Engineer: A tryptophan stands out at this site, between a leucine and an arginine on a strand near the target's C-terminus. The target is a PilZ domain-containing protein from Subtercola, possibly just one domain of it.

Target sequence: MLARRTSAPPSSLRPMPPPAPTSNPDAEPAYAVPLRVDRGAAPVYRIINVGHEPLDGLTFSLIGSGVMQTGSPRRLDVGGTLDVIIRGEDLARRSVLVVRWFRPSGDEYLWRVSF

Starting design, a 66-residue minibinder: EEEEEEEIYIEDNYVVIKIKYGGRNFEVKIDLKLFLRFLNNPDGTIRISSIELQYLILILKMLLSQ

Predicted starting complex, target first:
Amino acid sequence: MLARRTSAPPSSLRPMPPPAPTSNPDAEPAYAVPLRVDRGAAPVYRIINVGHEPLDGLTFSLIGSGVMQTGSPRRLDVGGTLDVIIRGEDLARRSVLVVRWFRPSGDEYLWRVSF
Amino acid sequence: EEEEEEEIYIEDNYVVIKIKYGGRNFEVKIDLKLFLRFLNNPDGTIRISSIELQYLILILKMLLSQ
Repeated sequence: MLARRTSAPPSSLRPMPPPAPTSNPDAEPAYAVPLRVDRGAAPVYRIINVGHEPLDGLTFSLIGSGVMQTGSPRRLDVGGTLDVIIRGEDLARRSVLVVRWFRPSGDEYLWRVSF
Repeated sequence: EEEEEEEIYIEDNYVVIKIKYGGRNFEVKIDLKLFLRFLNNPDGTIRISSIELQYLILILKMLLSQ
């Protein structure tokens, strides 16, 4: 009777608690942010893979104010670059930019990009 | 634009959102430590699941749309 899943992903009448986050269980060495952001030509922000492995499914989400040109998830090879155009006033105070990617292992990570 | 009521609060080490939509109640939770790491650690990566990411984005949309 209740079509809970139609408007939002977790729409069940008995919402399931989120699974325990995987952010703790590996007890592995810190995984450093493999990206650098060159802000020198704002509103064009250049994202550079400065890590040691390709990144897959690279996706940006801008939450809050501002406008971003979006694209399909991208693969970003080591040393590769990707430009993102973001326009808006007071982005650092009024918006949050999240980047998400998958490592070759398939593990999913996010990073909150500072403006 | 549906009439709805939204609440956000902390319970049992979770950030909890309750949404009333179409006469029905929905509850979404994300681990509080994960949320605080997101807020307080701009230079670190966070390992996450796709479900947790969706919840995080929903929470951020609620907080920043105010």

Analyst: That tryptophan is the target's W111. The binder's fourth strand runs beside the target's E108 to L110, with binder helices touching nearby. All structures and binding effects here come from a prediction model, not from laboratory tests. Each variant is compared with the reference, the best design so far.

Engineer: Is R37F, in the binder's first helix, predicted to make a stronger binder or a weaker one?

Analyst: A far weaker one. R37 has no stable contact with the target, yet with phenylalanine there the model cannot place the binder reliably. The contacts don't explain it.

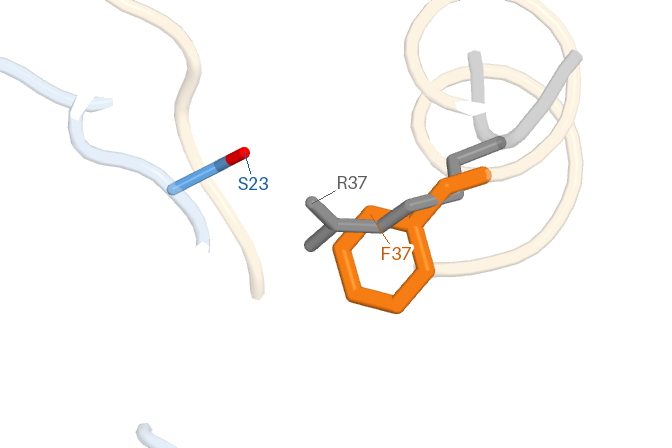
R37F laid onto the reference pose near the target's S23, with the old side chain gray, the new one orange and target residues blue. The close-ups each come from a single predicted structure, whose polar contacts are dashed; the text counts only contacts that most of the models share.

Engineer: Is L60I, in the second helix, expected to enhance affinity or reduce it?

Analyst: Expected to reduce it sharply. L60 rests against the target's I63, and the variant has no dependable pose. Isoleucine branches close to the backbone, which may suit this helical position poorly.

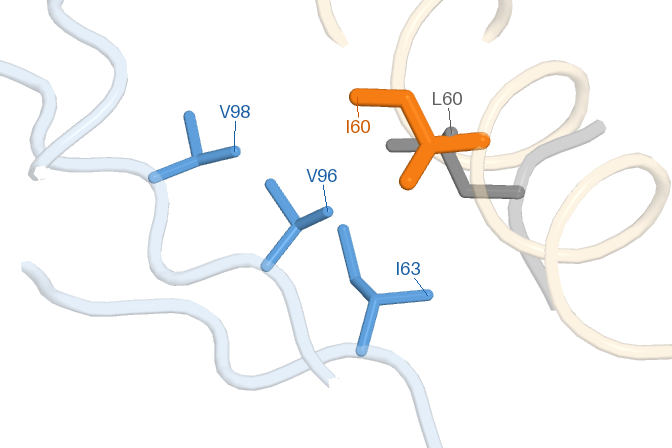
L60I beside the target's I63, V96 and V98.

Engineer: Is predicted binding lost with R24L, I48V, Y55H and L64V?

Analyst: Yes, it falls steeply. In the reference, I48 pairs its backbone with the target's E108 and lies against Y109 and L110, while L64 meets the target's I63, G64 and V96. R24 and Y55 have no lasting contacts. The variant's placement is uncertain, and no single change can be blamed.

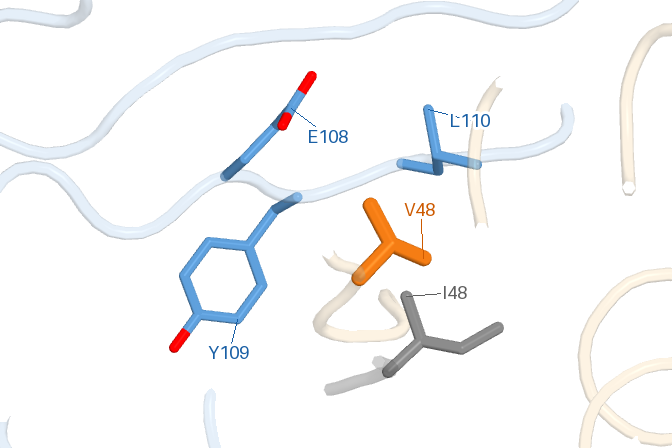
I48V beside the target's E108, Y109 and L110.

Engineer: Do I10V, R37F, T45A and I48V give a stronger or a weaker binder?

Analyst: A stronger one, as predicted, and it becomes the reference. T45 hydrogen-bonds to the backbone of the target's Y31 and touches Y31, V33 and W101. In a shifted pose, A45 pairs backbone to backbone with Y31 and nestles among Y31, W101 and Y109. F37 reaches the target's A30, V48 keeps the contacts of I48, and V10 makes none.

The binder's D43, L34 and F38 also gain the target's V33, P29 and W111 respectively, though F38 leaves V96 and V98, and I46 stops leaning on L110. A smaller residue at 45 may let the strands close up, but nothing isolates that. R37F fares badly alone, so its effect appears to depend on context.

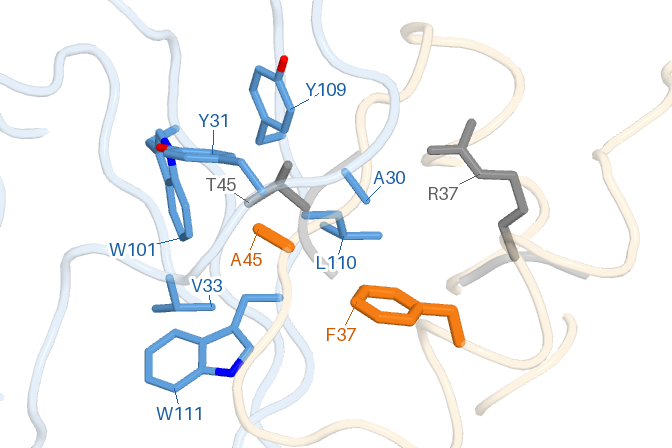
T45A and R37F with the target's A30, Y31, V33, W101 and Y109 to W111.

Engineer: Should I46V, in the fourth strand, raise affinity or lower it?

Analyst: It is expected to lower it greatly. Valine keeps the backbone bond to the target's L110 and adds contact with that leucine. However, the binder's L34 loses P29, V48 loses Y109, and F38 loses its backbone bond to R112. The longer isoleucine may support the packing around it.

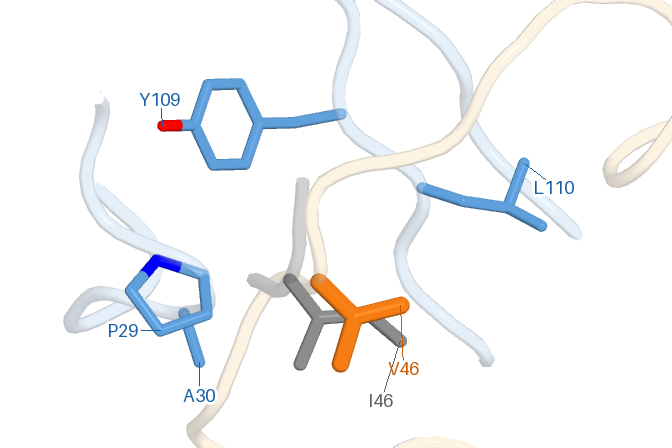
I46V among the target's P29, A30, Y109 and L110.

Engineer: Does modelled binding decline with A45G?

Analyst: Yes, severely. Backbone pairing with the target's Y31 survives, but the packing against Y31, W101 and Y109 goes and the pose moves. Alanine's methyl group probably fills a small aromatic hollow, and glycine may also loosen the strand.

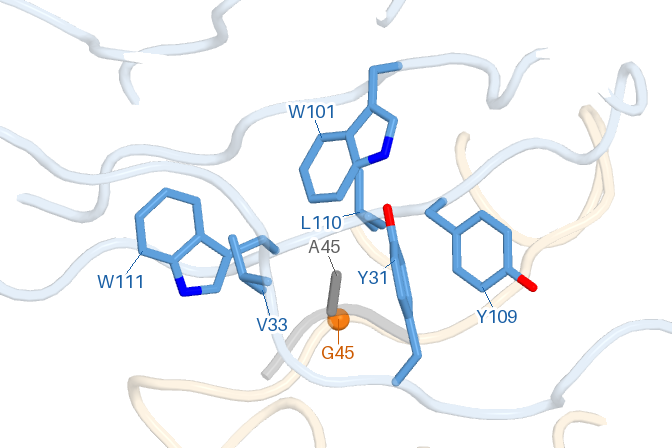
A45G with the target's Y31, W101 and Y109.

Engineer: Is the D43G variant, changed in the loop before that strand, stronger or weaker?

Analyst: Much weaker in the prediction. Both residues pair through the backbone with the target's V33. Elsewhere, the binder's F38 loses W111 and V48 loses Y109, while Y21 and L64 pick up the target's R14 and S95. The local contact doesn't account for the drop.

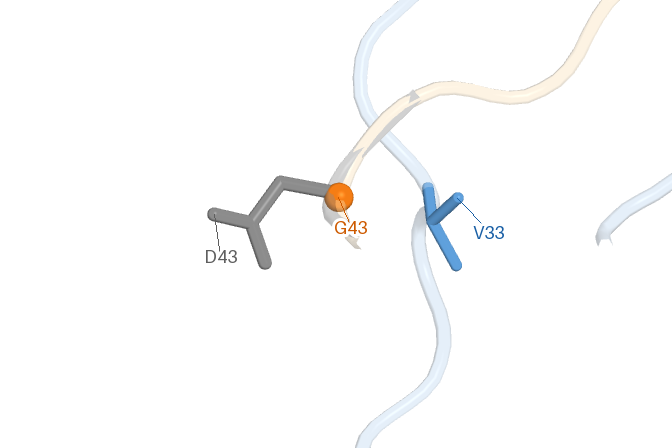
D43G beside the target's V33.

Engineer: Are G44F, A45M, I46V and I57V together expected to enhance affinity or reduce it?

Analyst: To reduce it heavily. In the reference, G44 grazes the target's Y31, V33, L110 and W111, A45 and I46 pair with target strands, and I57 touches I63 and V98. The variant finds no convincing pose. Bulk at 44 and 45 could crowd the strands apart, but I46V is already costly alone.

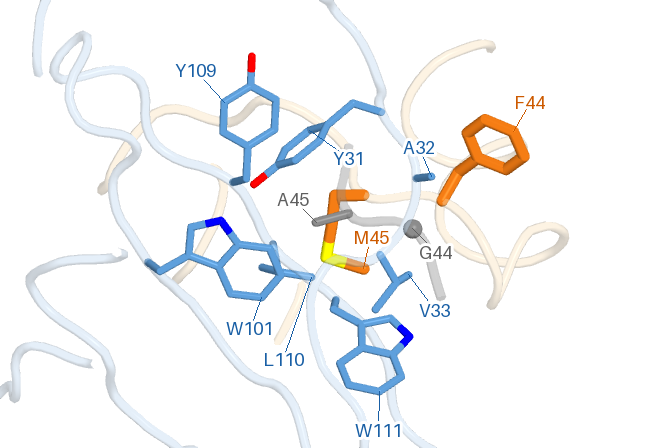
A45M and G44F among the target's Y31 to V33, W101 and Y109 to W111.

Engineer: Is binding lost with L53R, in the second helix?

Analyst: No, it is predicted to improve, and this is the new reference. L53 touches the target's L110. Arginine keeps that contact, lies along R100 and forms a salt bridge with E108. The bridge plausibly outweighs both the nearby positive charge of R100 and the binder's I57 slipping off V98.

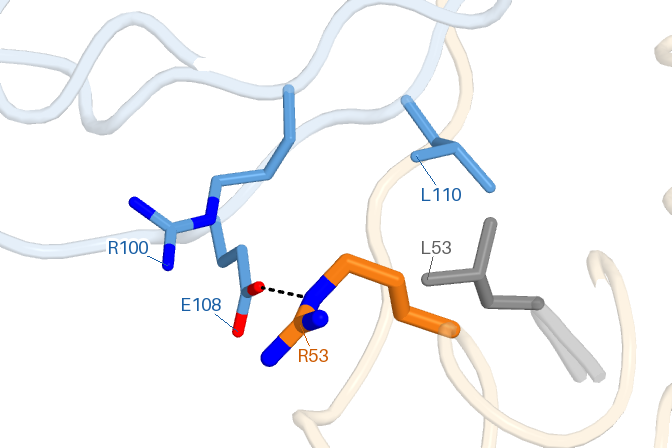
L53R with the target's R100, E108 and L110.

Engineer: On this reference, does I46V make a stronger binder or a weaker one?

Analyst: A weaker one, the model says. Valine again keeps the backbone bond and touches the target's L110. The pose shifts, bringing the binder's F38 to V98 and L64 to the target's G64, but L34 again loses P29. The added contacts seem not to compensate.

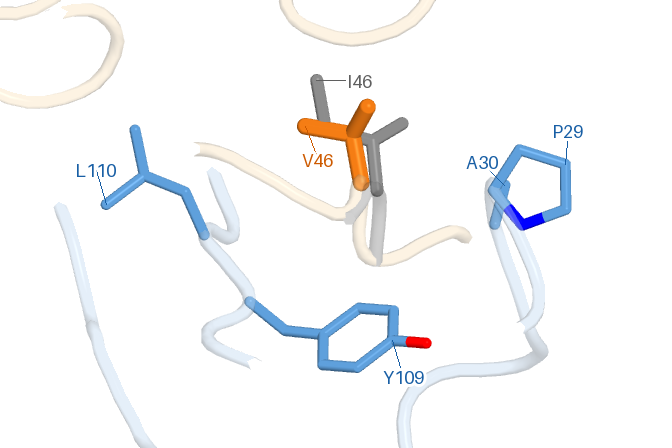
I46V near the target's P29, A30, Y109 and L110.

Engineer: What is expected of Y9F, F38M, R47L and K61R, higher affinity or lower?

Analyst: Far lower, with no trustworthy placement. In the reference, R47 hydrogen-bonds to the target's backbone at N24 and P29 and lies against A27, D107 and Y109. F38 covers L110 to R112, K61 meets the target's I63, and Y9 only brushes its N-terminus. Losing arginine's polar reach or phenylalanine's ring could each matter, but their effects can't be separated.

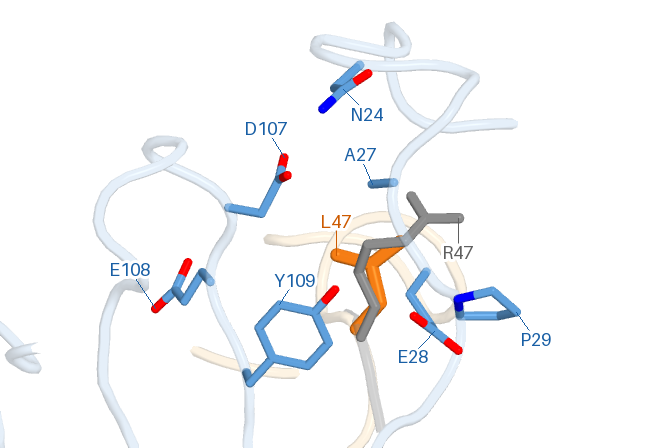
R47L with the target's N24, A27 to P29 and D107 to Y109.

Engineer: Is predicted binding lost with E6Y, L39I, N40D and I46V?

Analyst: Yes, it declines. Y6 trades faint contacts for the target's R5, I39 keeps the backbone bond to R112, and D40 gives up a slight touch there. V46 meets L110 while the pose shifts, F38 gains V98 and L34 loses P29. That resembles I46V alone, which may explain much of the decline.

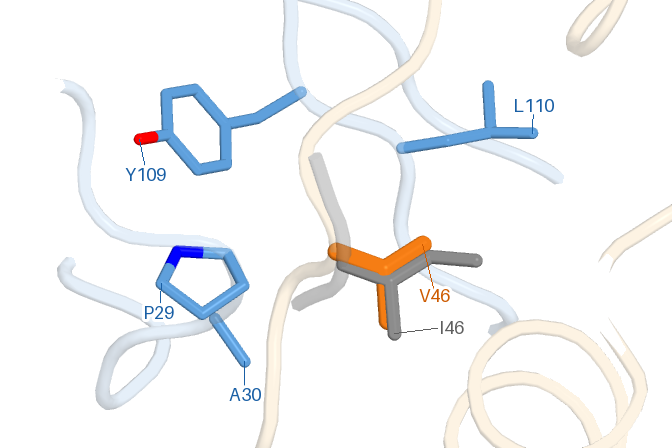
I46V alongside the target's P29, A30, Y109 and L110.

Engineer: Stronger or weaker with E4S, L39I, I51M and I57L?

Analyst: Predicted weaker. L57 extends from the target's I63 to S61 and V98, and I39 still bonds to R112. S4 loses a glancing contact with the target's P10, and position 51 stays clear of the target. The pose moves and the binder's F26 leaves M16. No individual cause is evident.

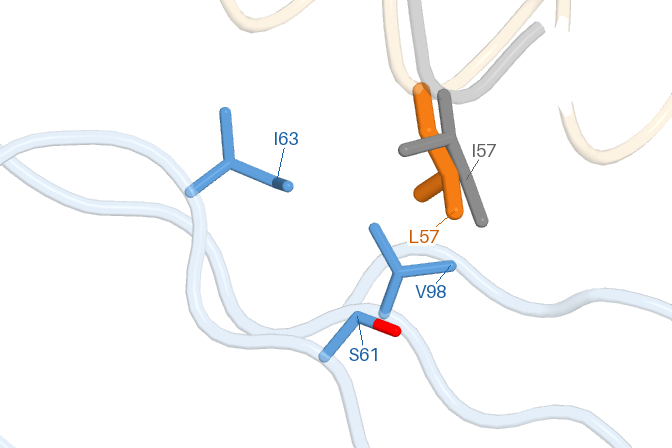
I57L with the target's S61, I63 and V98.

Engineer: Is I57L alone expected to enhance affinity or reduce it?

Analyst: Neither, so the reference stays. Leucine again adds the target's S61 and V98, but the binder's L60 loses I63 and F26 loses M16, perhaps an even trade. The previous decline therefore seems to need at least one of the other changes.

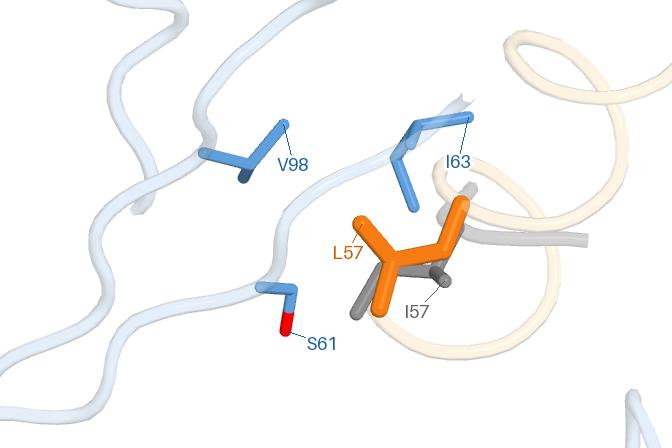
I57L alone, beside the target's S61, I63 and V98.

Engineer: Does computed binding drop with F37G, F38V, I57V and M62L?

Analyst: Yes, it drops. G37 no longer reaches the target's A30, and V38 keeps only L110, losing W111 and R112. V57 holds I63, while L62 lets go of the target's R4. As the pose shifts, the binder's F26 and L34 lose their contacts, though L64 gains G64. Removing both rings plausibly uncovers too much surface, but neither change is isolated.

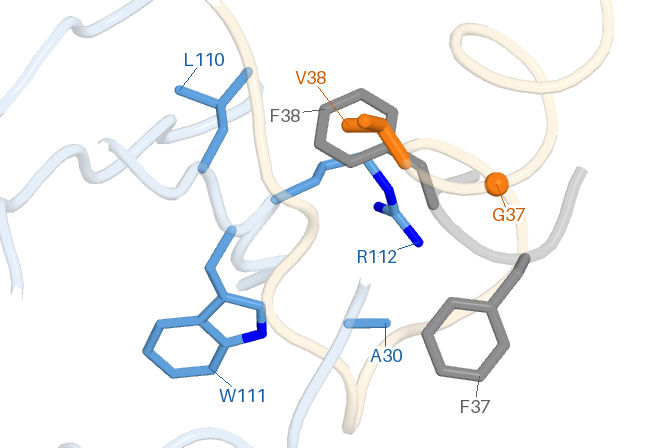
F38V and F37G with the target's A30, L110, W111 and R112.

Engineer: With R53 now in the binder, is the D43G variant stronger or weaker?

Analyst: Neither; predicted binding is about equal, and the reference is kept. The backbone pairing with the target's V33 persists, and this time no other contacts are lost. The aspartate side chain seems dispensable here, though not in the earlier background.

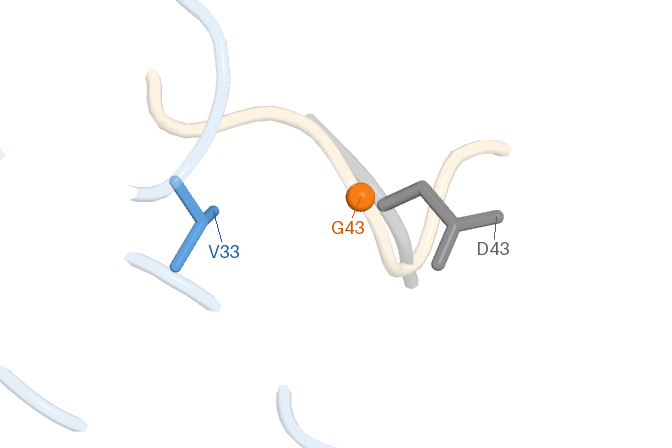
D43G next to the target's V33.

Engineer: Are F38Y, R53K, L63A and L64I expected to enhance affinity or reduce it?

Analyst: To reduce it greatly. Y38 loses the target's W111 and the backbone bond to R112. K53 keeps arginine's contacts, including the E108 bridge, A63 makes none, and I64 adds the target's G64. The pose shifts, and the binder's F26 and I57 lose M16 and I63. The added hydroxyl at 38 is a suspect, but the salt bridge evidently cannot carry this combination.

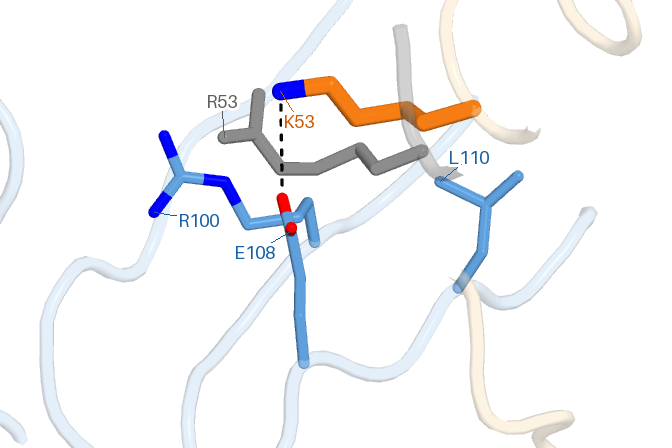
R53K with the target's R100, E108 and L110.

Engineer: Which design is best overall?

Analyst: The one carrying I10V, R37F, T45A, I48V and L53R. It is predicted to bind far better than the start, with a confidently modelled interface.

Its sequence: EEEEEEEIYVEDNYVVIKIKYGGRNFEVKIDLKLFLFFLNNPDGAIRVSSIERQYLILILKMLLSQ

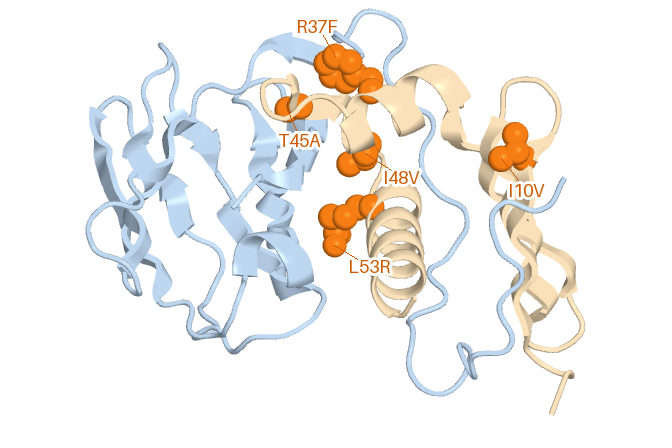
The whole final complex, with the target pale blue, the binder pale orange and side chains that differ from the start as orange spheres.

Engineer: So what does this target want from a binder?

Analyst: The predictions favor backbone pairing on both sides of binder residues 43 to 48, with the target's P29, Y31 and V33 on one side and E108 and L110 on the other. They favor alanine at 45 among the target's aromatics, isoleucine at 46, and arginine at 53 to reach E108. The best design also has R47 reaching the target's N24, F38 over L110 to R112, and F37 against A30, although the evidence for these comes from combined changes. Around the target's I63, leucine is favored at 60, and either isoleucine or leucine serves at 57.

They disfavor glycine at 45, valine at 46, isoleucine at 60 and, less certainly, bulk at 44 and 45 or replacing F38. Glycine at 43 offers no predicted gain and can be costly, depending on the rest of the binder.